Mutating a minibinder against Pectinesterase inhibitor 9

The target is Pectinesterase inhibitor 9 from Arabidopsis thaliana.

Target sequence: TPNRSESDQFIVSSCQTTQYPSLCVHTLSAYATKIRHNNDQDLAQTALIISLARAKSVTIFVAKLTKETPKFKRREYLAIKDCIEVLGNSVDRLAQSVKELARAGHAVASEDFMWKMSNVQTWVSAALTDETTCLDGFSERAMGGKVKRLIRYKVVHVAQVTSNALALVNQFAEKRSVKFP

Starting binder: SEEEVEALLEEFRALLEEVEKAPLVELYDIADEMVALLSNAEFLSDEAFSSLMDLIERTAKSAEEGKFTEASVERAMDIAEEVLENGTYDFEAD

Predicted structure:
């Protein structure tokens, strides 16, 4: 439809600033009807919500894989347990970010907006660090090949989605801050 | 078994053909289906599994770049067959 076409063009154009543009377009295009034309807040908000959902899903996946594979060596089990913990921290940070971004969109004063966006940027960056910390933990330990490869596949994808979300948050913050009198 | 290998190759081809034909928005869902297919193939060695996962990632990247064609499907199937026969594939040699 005309609205979808405009949203698609906006998504494609906006995603060019992200580190993973094709993935950015893929993840956001499924929600094109929820993203108003030229609305950078809708983009950033949607990207964060998707990142949160993906982080939750991966945490559940890793926990399930642990229960179904009881023959882990001690080092392997500890690496997975650590990864579940840091992914949980990422989920918490992303959930905070989703709420704070919505509040920033209602800010009347420039100082209030900038403060809230600084919080969002900090928390999303911390979430990305948590996700990459999980990956680094596996690189340092011997793991069963299939389990390690599967967890890496899932976590890399979430980290890439989170990285793109951060880029879109930064874009929103920059564009909105110029518009304050 | 040979039957399991042939069944895996048939399903893998079908998914690669979907990658070639499907719009970009469906790409990562199809890639996830390919990963699930490999995860359920318990007969795969760790090395073969890793090689096929590398193939999926390269396929997704090629499709993202608009470079995945019908010829790409046949090439990917040749690689998959080599992995299942020899246990690995040297992507750096190509």
């Amino acid at each position: 439809t005309p609205n979808r076409s405009e949203s698609d063009q906006f998504i494609v154009s906006s995603c060019q600033t992200t580190q993973y543009p094709s993935l950015c377009v893929h993840t956001l295009s499924a929600y094109a009807t929820k993203i108003r034309h030229n609305n950078d807040q809708d983009l950033a908000q949607t990207a964060l919500i998707i990142s949160l959902a993906r982080a939750k899903s991966v945490t559940i996946f890793v926990a399930k894989l642990t229960k179904e594979t009881p023959k882990f060596k001690r080092r392997e089990y500890l690496a997975i347990k650590d990864c579940i913990e840091v992914l949980g921290n990422s989920v918490d940070r992303l959930a905070q970010s989703v709420k704070e971004l919505a509040r920033a969109g209602h800010a009347v004063a420039s100082e209030d907006f900038m403060w809230k966006m600084s919080n969002v940027q900090t928390w999303v960056s911390a979430a990305l660090t948590d996700e990459t910390t999980c990956l680094d933990g596996f690189s340092e330990r011997a793991m069963g090949g299939k389990v390690k490869r599967l967890i890496r596949y899932k976590v890399v994808h979430v980290a890439q989605v989170t990285s793109n979300a951060l880029a879109l948050v930064n874009q929103f913050a920059e564009k909105r801050s110029v518009k304050f009198p | 078994s040979e039957e399991e290998v042939e069944a895996l190759l048939e399903e893998f081809r079908a998914l690669l053909e979907e990658v070639e034909k499907a719009p970009l928005v469906e790409l990562y869902d199809i890639a996830d289906e390919m990963v699930a297919l490999l995860s359920n193939a318990e007969f795969l060695s760790d090395e073969a599994f890793s090689s096929l996962m590398d193939l999926i990632e390269r396929t997704a990247k090629s499709a993202e770049e608009g470079k995945f064609t019908e010829a790409s499907v046949e090439r990917a199937m040749d690689i998959a067959e080599e992995v299942l026969e020899n246990g690995t594939y040297d992507f750096e040699a190509d």

All structures and binding effects here are computed, not measured, and may be mistaken.

What do the binder mutations p.Val25Asp and p.Val35Arg do in helix 2, where Val25 makes a backbone hydrogen bond to target His26 and Val35 rests against target Tyr153? They bring a large predicted loss, so the starting design remains the reference. No reliable binding arrangement emerges, perhaps because charged side chains suit one or both valine sites poorly.

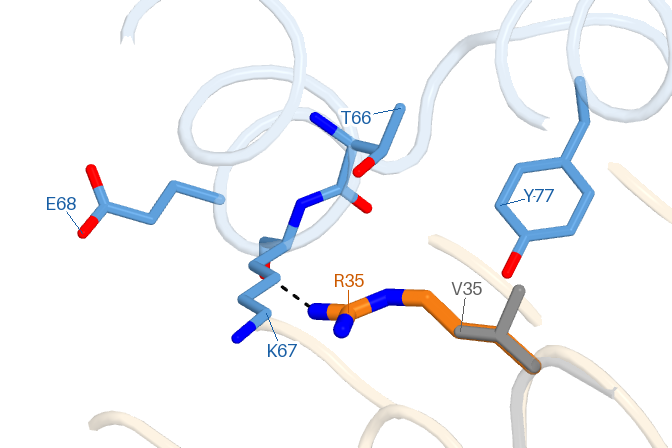
Mutation p.Val35Arg, with the old binder overlaid on the new pose, shows the old side chain in gray, the new in orange, and target Thr66, Lys67, Glu68 and Tyr77 in blue. Dashes in these pictures mark polar contacts in a single prediction; the text goes by what most predictions agree on, which may be fewer bonds.

What follows from p.Ala36Asp in helix 2 and p.Ala60Gln in helix 3, where neither alanine steadily touches the target? The modelled interface improves greatly, and this design becomes the reference. Asp36 forms a salt bridge with target Lys154, and Gln60 hydrogen-bonds to target Tyr153. The longer polar side chains probably reach partners that alanine cannot, though their contributions are not separated.

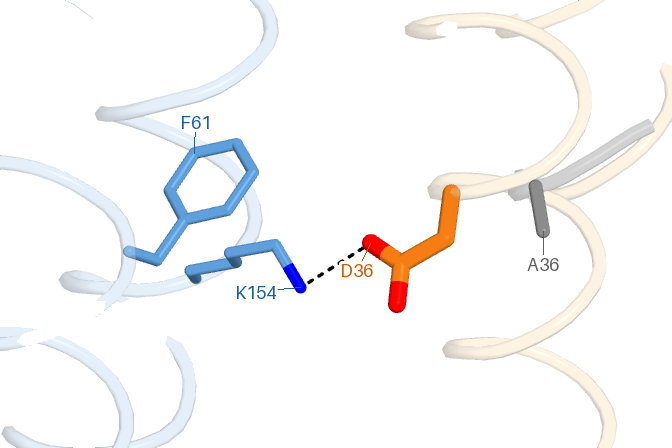
Mutation p.Ala36Asp is shown with target Phe61 and Lys154.

How do p.Val25Ala, p.Asp36Ala and p.Ser50Asp fare, given that Val25 touches target Ser29 and Ala30, Asp36 pairs with target Lys154, and Ser50 in helix 3 hydrogen-bonds to target Arg149? The calculation disfavors them, and the reference stands. Asp50 gains a salt bridge to Arg149 and Ala25 a backbone hydrogen bond to target His26, but binder positions 32 and 36 both lose their bridges to Lys154, which may outweigh those additions.

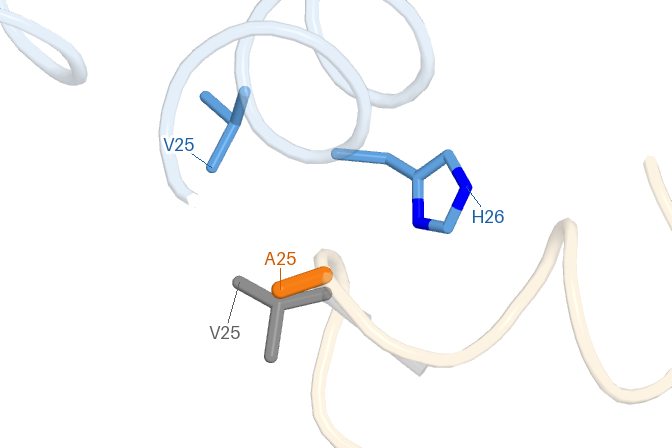
Mutation p.Val25Ala is overlaid on the new pose beside target Val25 and His26.

What about p.Asp36His, p.Gln60Ile and p.Glu64Ala, which replace the partners of target Lys154 and Tyr153 and a helix 3 glutamate that grazes target His26? The combination is predicted to impair binding and is dropped. Ala64 makes a backbone hydrogen bond to target Ser22, while His36 and Ile60 find no stable partner. Histidine lacks the negative charge and isoleucine the hydrogen-bonding amide, a plausible source of the loss.

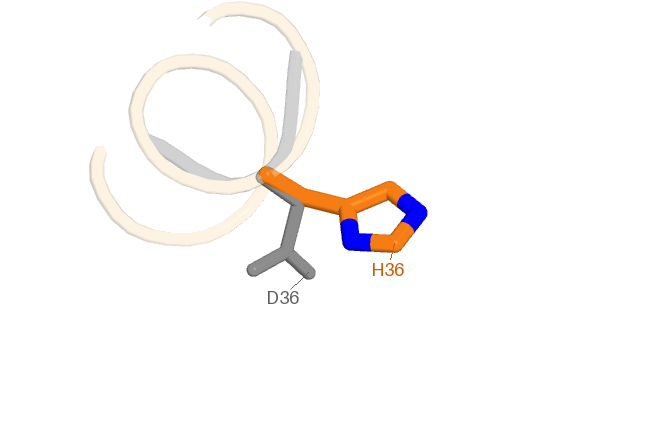
Mutation p.Asp36His is overlaid on the new pose, with no target residue close enough to draw.

With binder Asp36 left alone, what do p.Gln60Ile and p.Glu64Ile do in place of the bond to target Tyr153 and the faint contact with target His26? The result is a predicted loss, and neither is kept. Ile64 lies against target Ser22, Ile60 has no steady contact, and binder Tyr28 leaves target His157. The new packing apparently does not make up for the missing hydrogen bond and shifted helix 2 contacts.

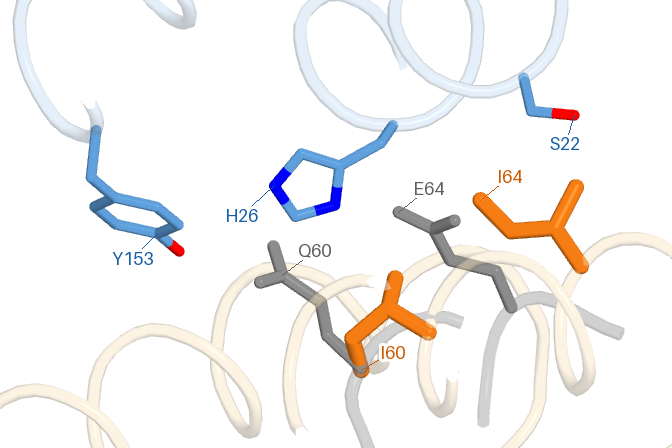
Mutations p.Glu64Ile and p.Gln60Ile appear with target Ser22, His26 and Tyr153.

How does the binder respond to p.Val25Ser and p.Glu42Asp, when Val25 sits against target Ser29 and Ala30 and the loop residue Glu42 skims target Lys146? The modelled interface deteriorates, leaving the reference unchanged. Asp42 stays marginal, and Ser25 makes a backbone hydrogen bond to target His26. The cost may lie in binder Tyr28 and Asp32 losing target His157 and Lys154, respectively.

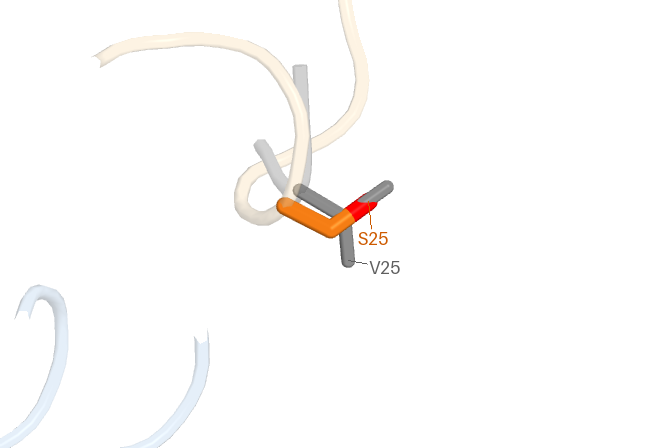
Mutation p.Val25Ser is overlaid on the new pose, with no target residue in drawing range.

What happens with the bulkier p.Val25Leu and p.Leu44Trp, where Val25 meets target Ser29 and Ala30 and the loop residue Leu44 has a backbone hydrogen bond to target Lys146? This design is disfavored by the calculation and set aside. Leu25 touches target Val25 and makes a backbone hydrogen bond to target His26, while Trp44 holds no steady contact. The added bulk may reseat the binder, whose Asp32 also loses target Lys154.

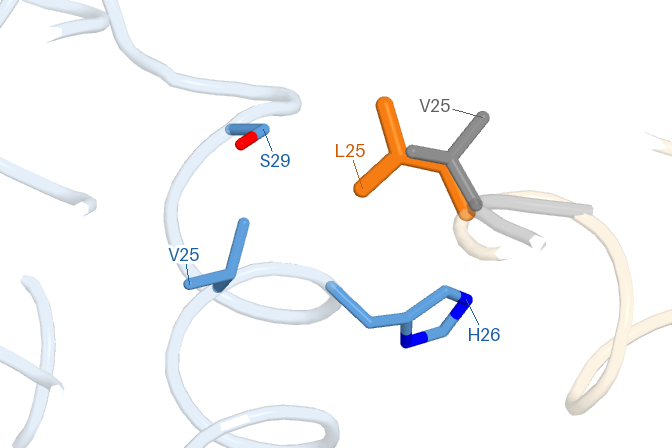
Mutation p.Val25Leu is overlaid on the new pose with target Val25, His26 and Ser29.

What comes of p.Glu64Gln and p.Val83Ile, given that Glu64 only brushes target His26 and Val83 in helix 4 has no regular target contact? The pair is predicted to impair binding and is not retained. Neither new residue engages the target, yet binder Tyr28 moves from target His157 to target Ser22 and Leu23. Contacts at the mutated sites do not explain that shift.

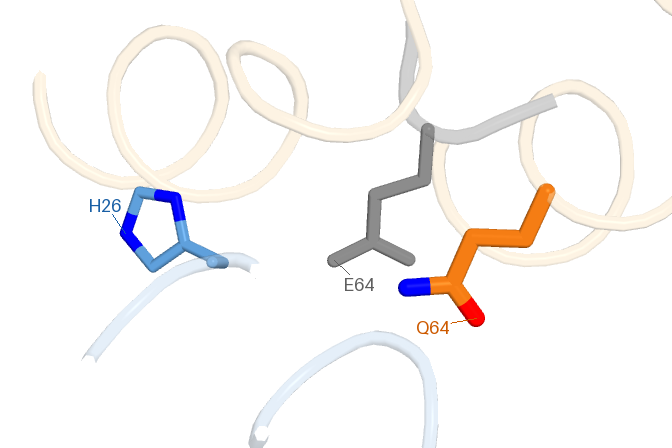
Mutation p.Glu64Gln is shown beside target His26.

How do the loop mutations p.Glu42Asp and p.Lys67Leu fare, with Glu42 scarcely reaching target Lys146 and Lys67 lacking a steady partner? They yield a predicted gain, and both enter the reference. Asp42 still only grazes Lys146, and Leu67 makes no lasting target contact, so the contacts leave the gain unexplained.

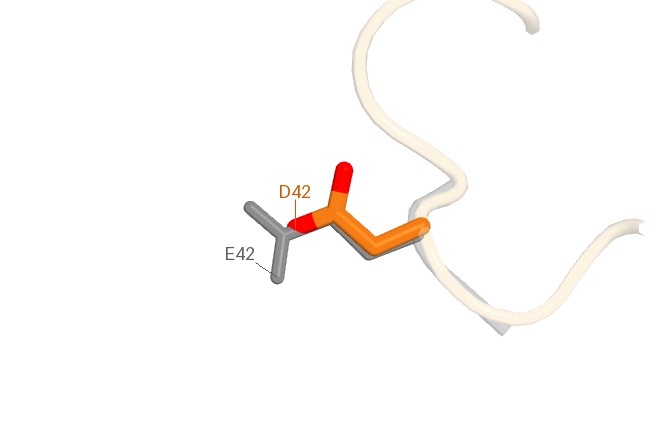
Mutation p.Glu42Asp appears with no target residue near enough to draw.

What is the effect of p.Val25Phe and p.Ser39Met in helix 2, where Val25 touches target Ser29 and Ala30 and Ser39 touches target Leu150? The modelled interface deteriorates sharply, so the reference stays. Met39 reaches target Phe61, Leu65 and Leu150, while Phe25 keeps Ser29 and adds a backbone hydrogen bond to target His26. However, binder Tyr28 loses target Arg54 and binder Asp32 loses target Lys154, suggesting that the extra hydrophobic packing displaces more useful contacts.

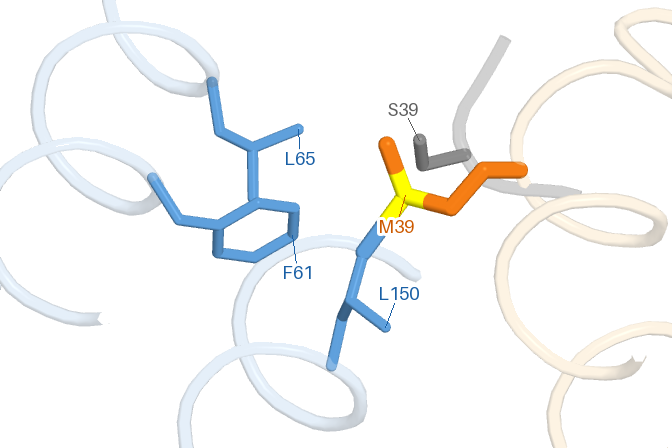
Mutation p.Ser39Met is shown with target Phe61, Leu65 and Leu150.

What if p.Val25Ser, at the contact with target Ser29 and Ala30, accompanies p.Ala31Leu, at a helix 2 alanine that skims target Tyr153? The calculation strongly disfavors this design, and it is discarded. Ser25 has no steady partner, and Leu31 still hardly touches Tyr153. Binder Tyr28 loses target Arg54 and His157, and binder Asp36 loses target Lys154, possibly because helix 2 now sits differently.

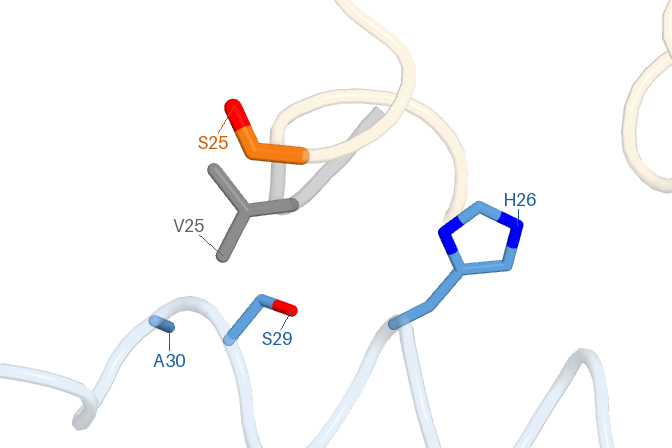
Mutation p.Val25Ser appears with target His26, Ser29 and Ala30.

What do p.Val25Glu, p.Asp36His and p.Glu64Gln do, when Val25 meets target Ser29 and Ala30, Asp36 bridges to target Lys154, and Glu64 grazes target His26? A large predicted loss follows, and the reference holds. Glu25 makes a backbone hydrogen bond to His26, Gln64 brushes target Ser22, and His36 again has no stable partner. Likely contributors are the missing salt bridge and the departure of binder Tyr28 from target Arg54 and His157.

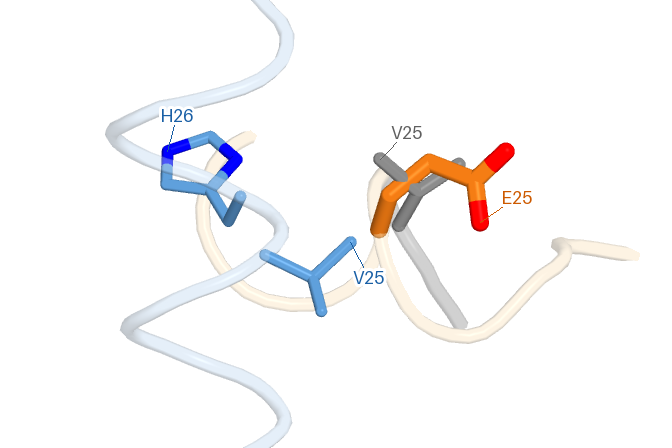
Mutation p.Val25Glu is overlaid on the new pose near target Val25 and His26.

How do p.Tyr28Asn and p.Glu57Gln fare, given that Tyr28 lies against target Arg54, Tyr153 and His157, while Glu57 in helix 3 touches Tyr153 and forms a salt bridge with target Arg149? They are predicted to impair binding severely and are dropped. Asn28 only skims target Leu23, His26 and His157, Gln57 holds Arg149 by a hydrogen bond, and both bridges to target Lys154 disappear. The lost aromatic surface and the lost charge could each matter.

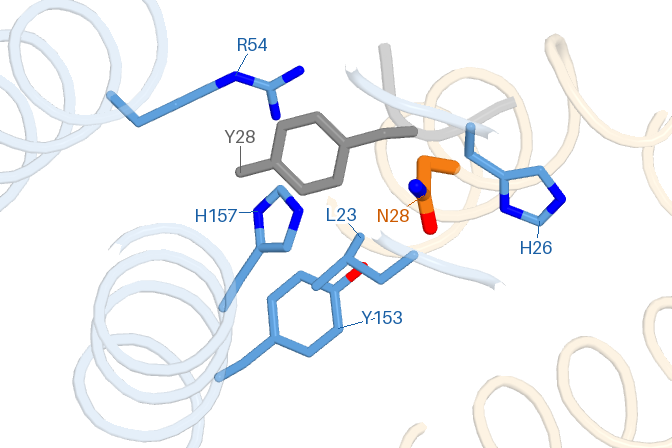
Mutation p.Tyr28Asn is shown among target Leu23, His26, Arg54, Tyr153 and His157.

What results from p.Val25Ser, p.Ser50Asp and p.Glu64Gln, where Val25 touches target Ser29 and Ala30, Ser50 hydrogen-bonds to target Arg149, and Glu64 brushes target His26? The design is favored by the calculation and becomes the reference. Ser25 rests on Ala30, Gln64 remains peripheral, and Asp50 forms a salt bridge with Arg149 while the backbone hydrogen bond persists. That charge pair may help now that the bridges to target Lys154 survive. Each mutation also appears in a disfavored design, so context seems to matter, and none earns sole credit.

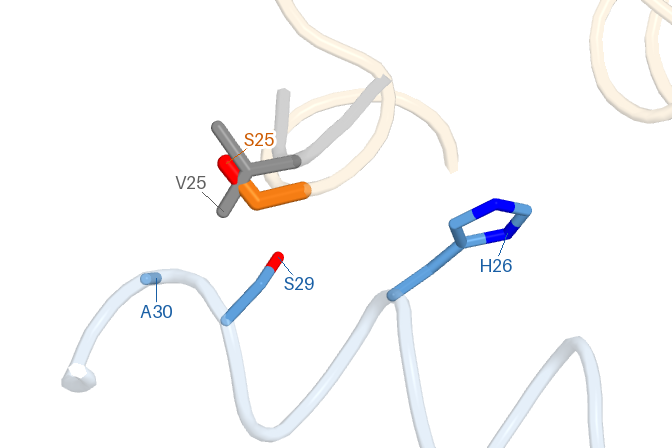
Mutation p.Val25Ser is shown beside target His26, Ser29 and Ala30.

The design that adds p.Val25Ser, p.Ser50Asp and p.Glu64Gln is the best overall, with a large predicted gain over the start. It also carries the earlier p.Ala36Asp, p.Glu42Asp, p.Ala60Gln and p.Lys67Leu.

Final binder: SEEEVEALLEEFRALLEEVEKAPLSELYDIADEMVDLLSNADFLSDEAFDSLMDLIERTQKSAQEGLFTEASVERAMDIAEEVLENGTYDFEAD

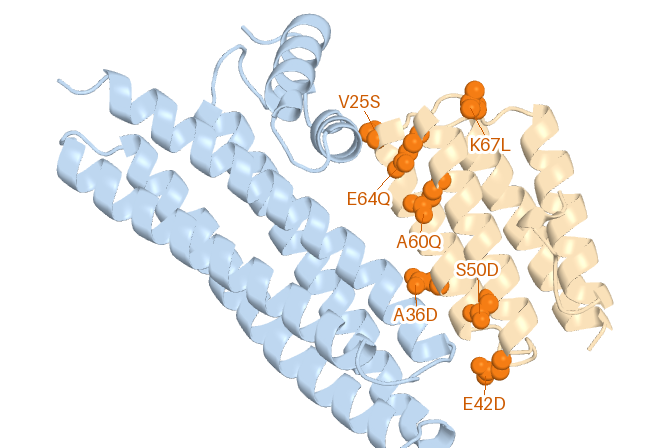
The final complex shows the target in pale blue and the binder in pale orange, with side chains that differ from the start as orange spheres.

The predictions favor acidic binder side chains facing two basic residues of the target: Asp32 and Asp36 for target Lys154, and Asp50, Asp54 and Glu57 for target Arg149. Around target Tyr153, the favored binder offers hydrophobic Val35 and Met53, a hydrogen-bonding Gln60, and an aromatic Tyr28 that also reaches target Arg54 and His157. Binder Phe49, never varied, covers target Lys146, Arg149 and Leu150. Binder position 25 accommodates valine or, in some combinations, serine against target Ala30.

The calculation disfavors combinations that remove the charge at binder position 36 or 57, the amide at 60 or the ring at 28. It also disfavors those that put charge at 25 or 35, or more bulk at 25, 31, 39 or 44. New contacts with target Ser22 and Leu23 repeatedly accompany predicted losses, so the predictions favor preserving the network around target Arg149, Tyr153, Lys154 and His157 over adding contacts elsewhere.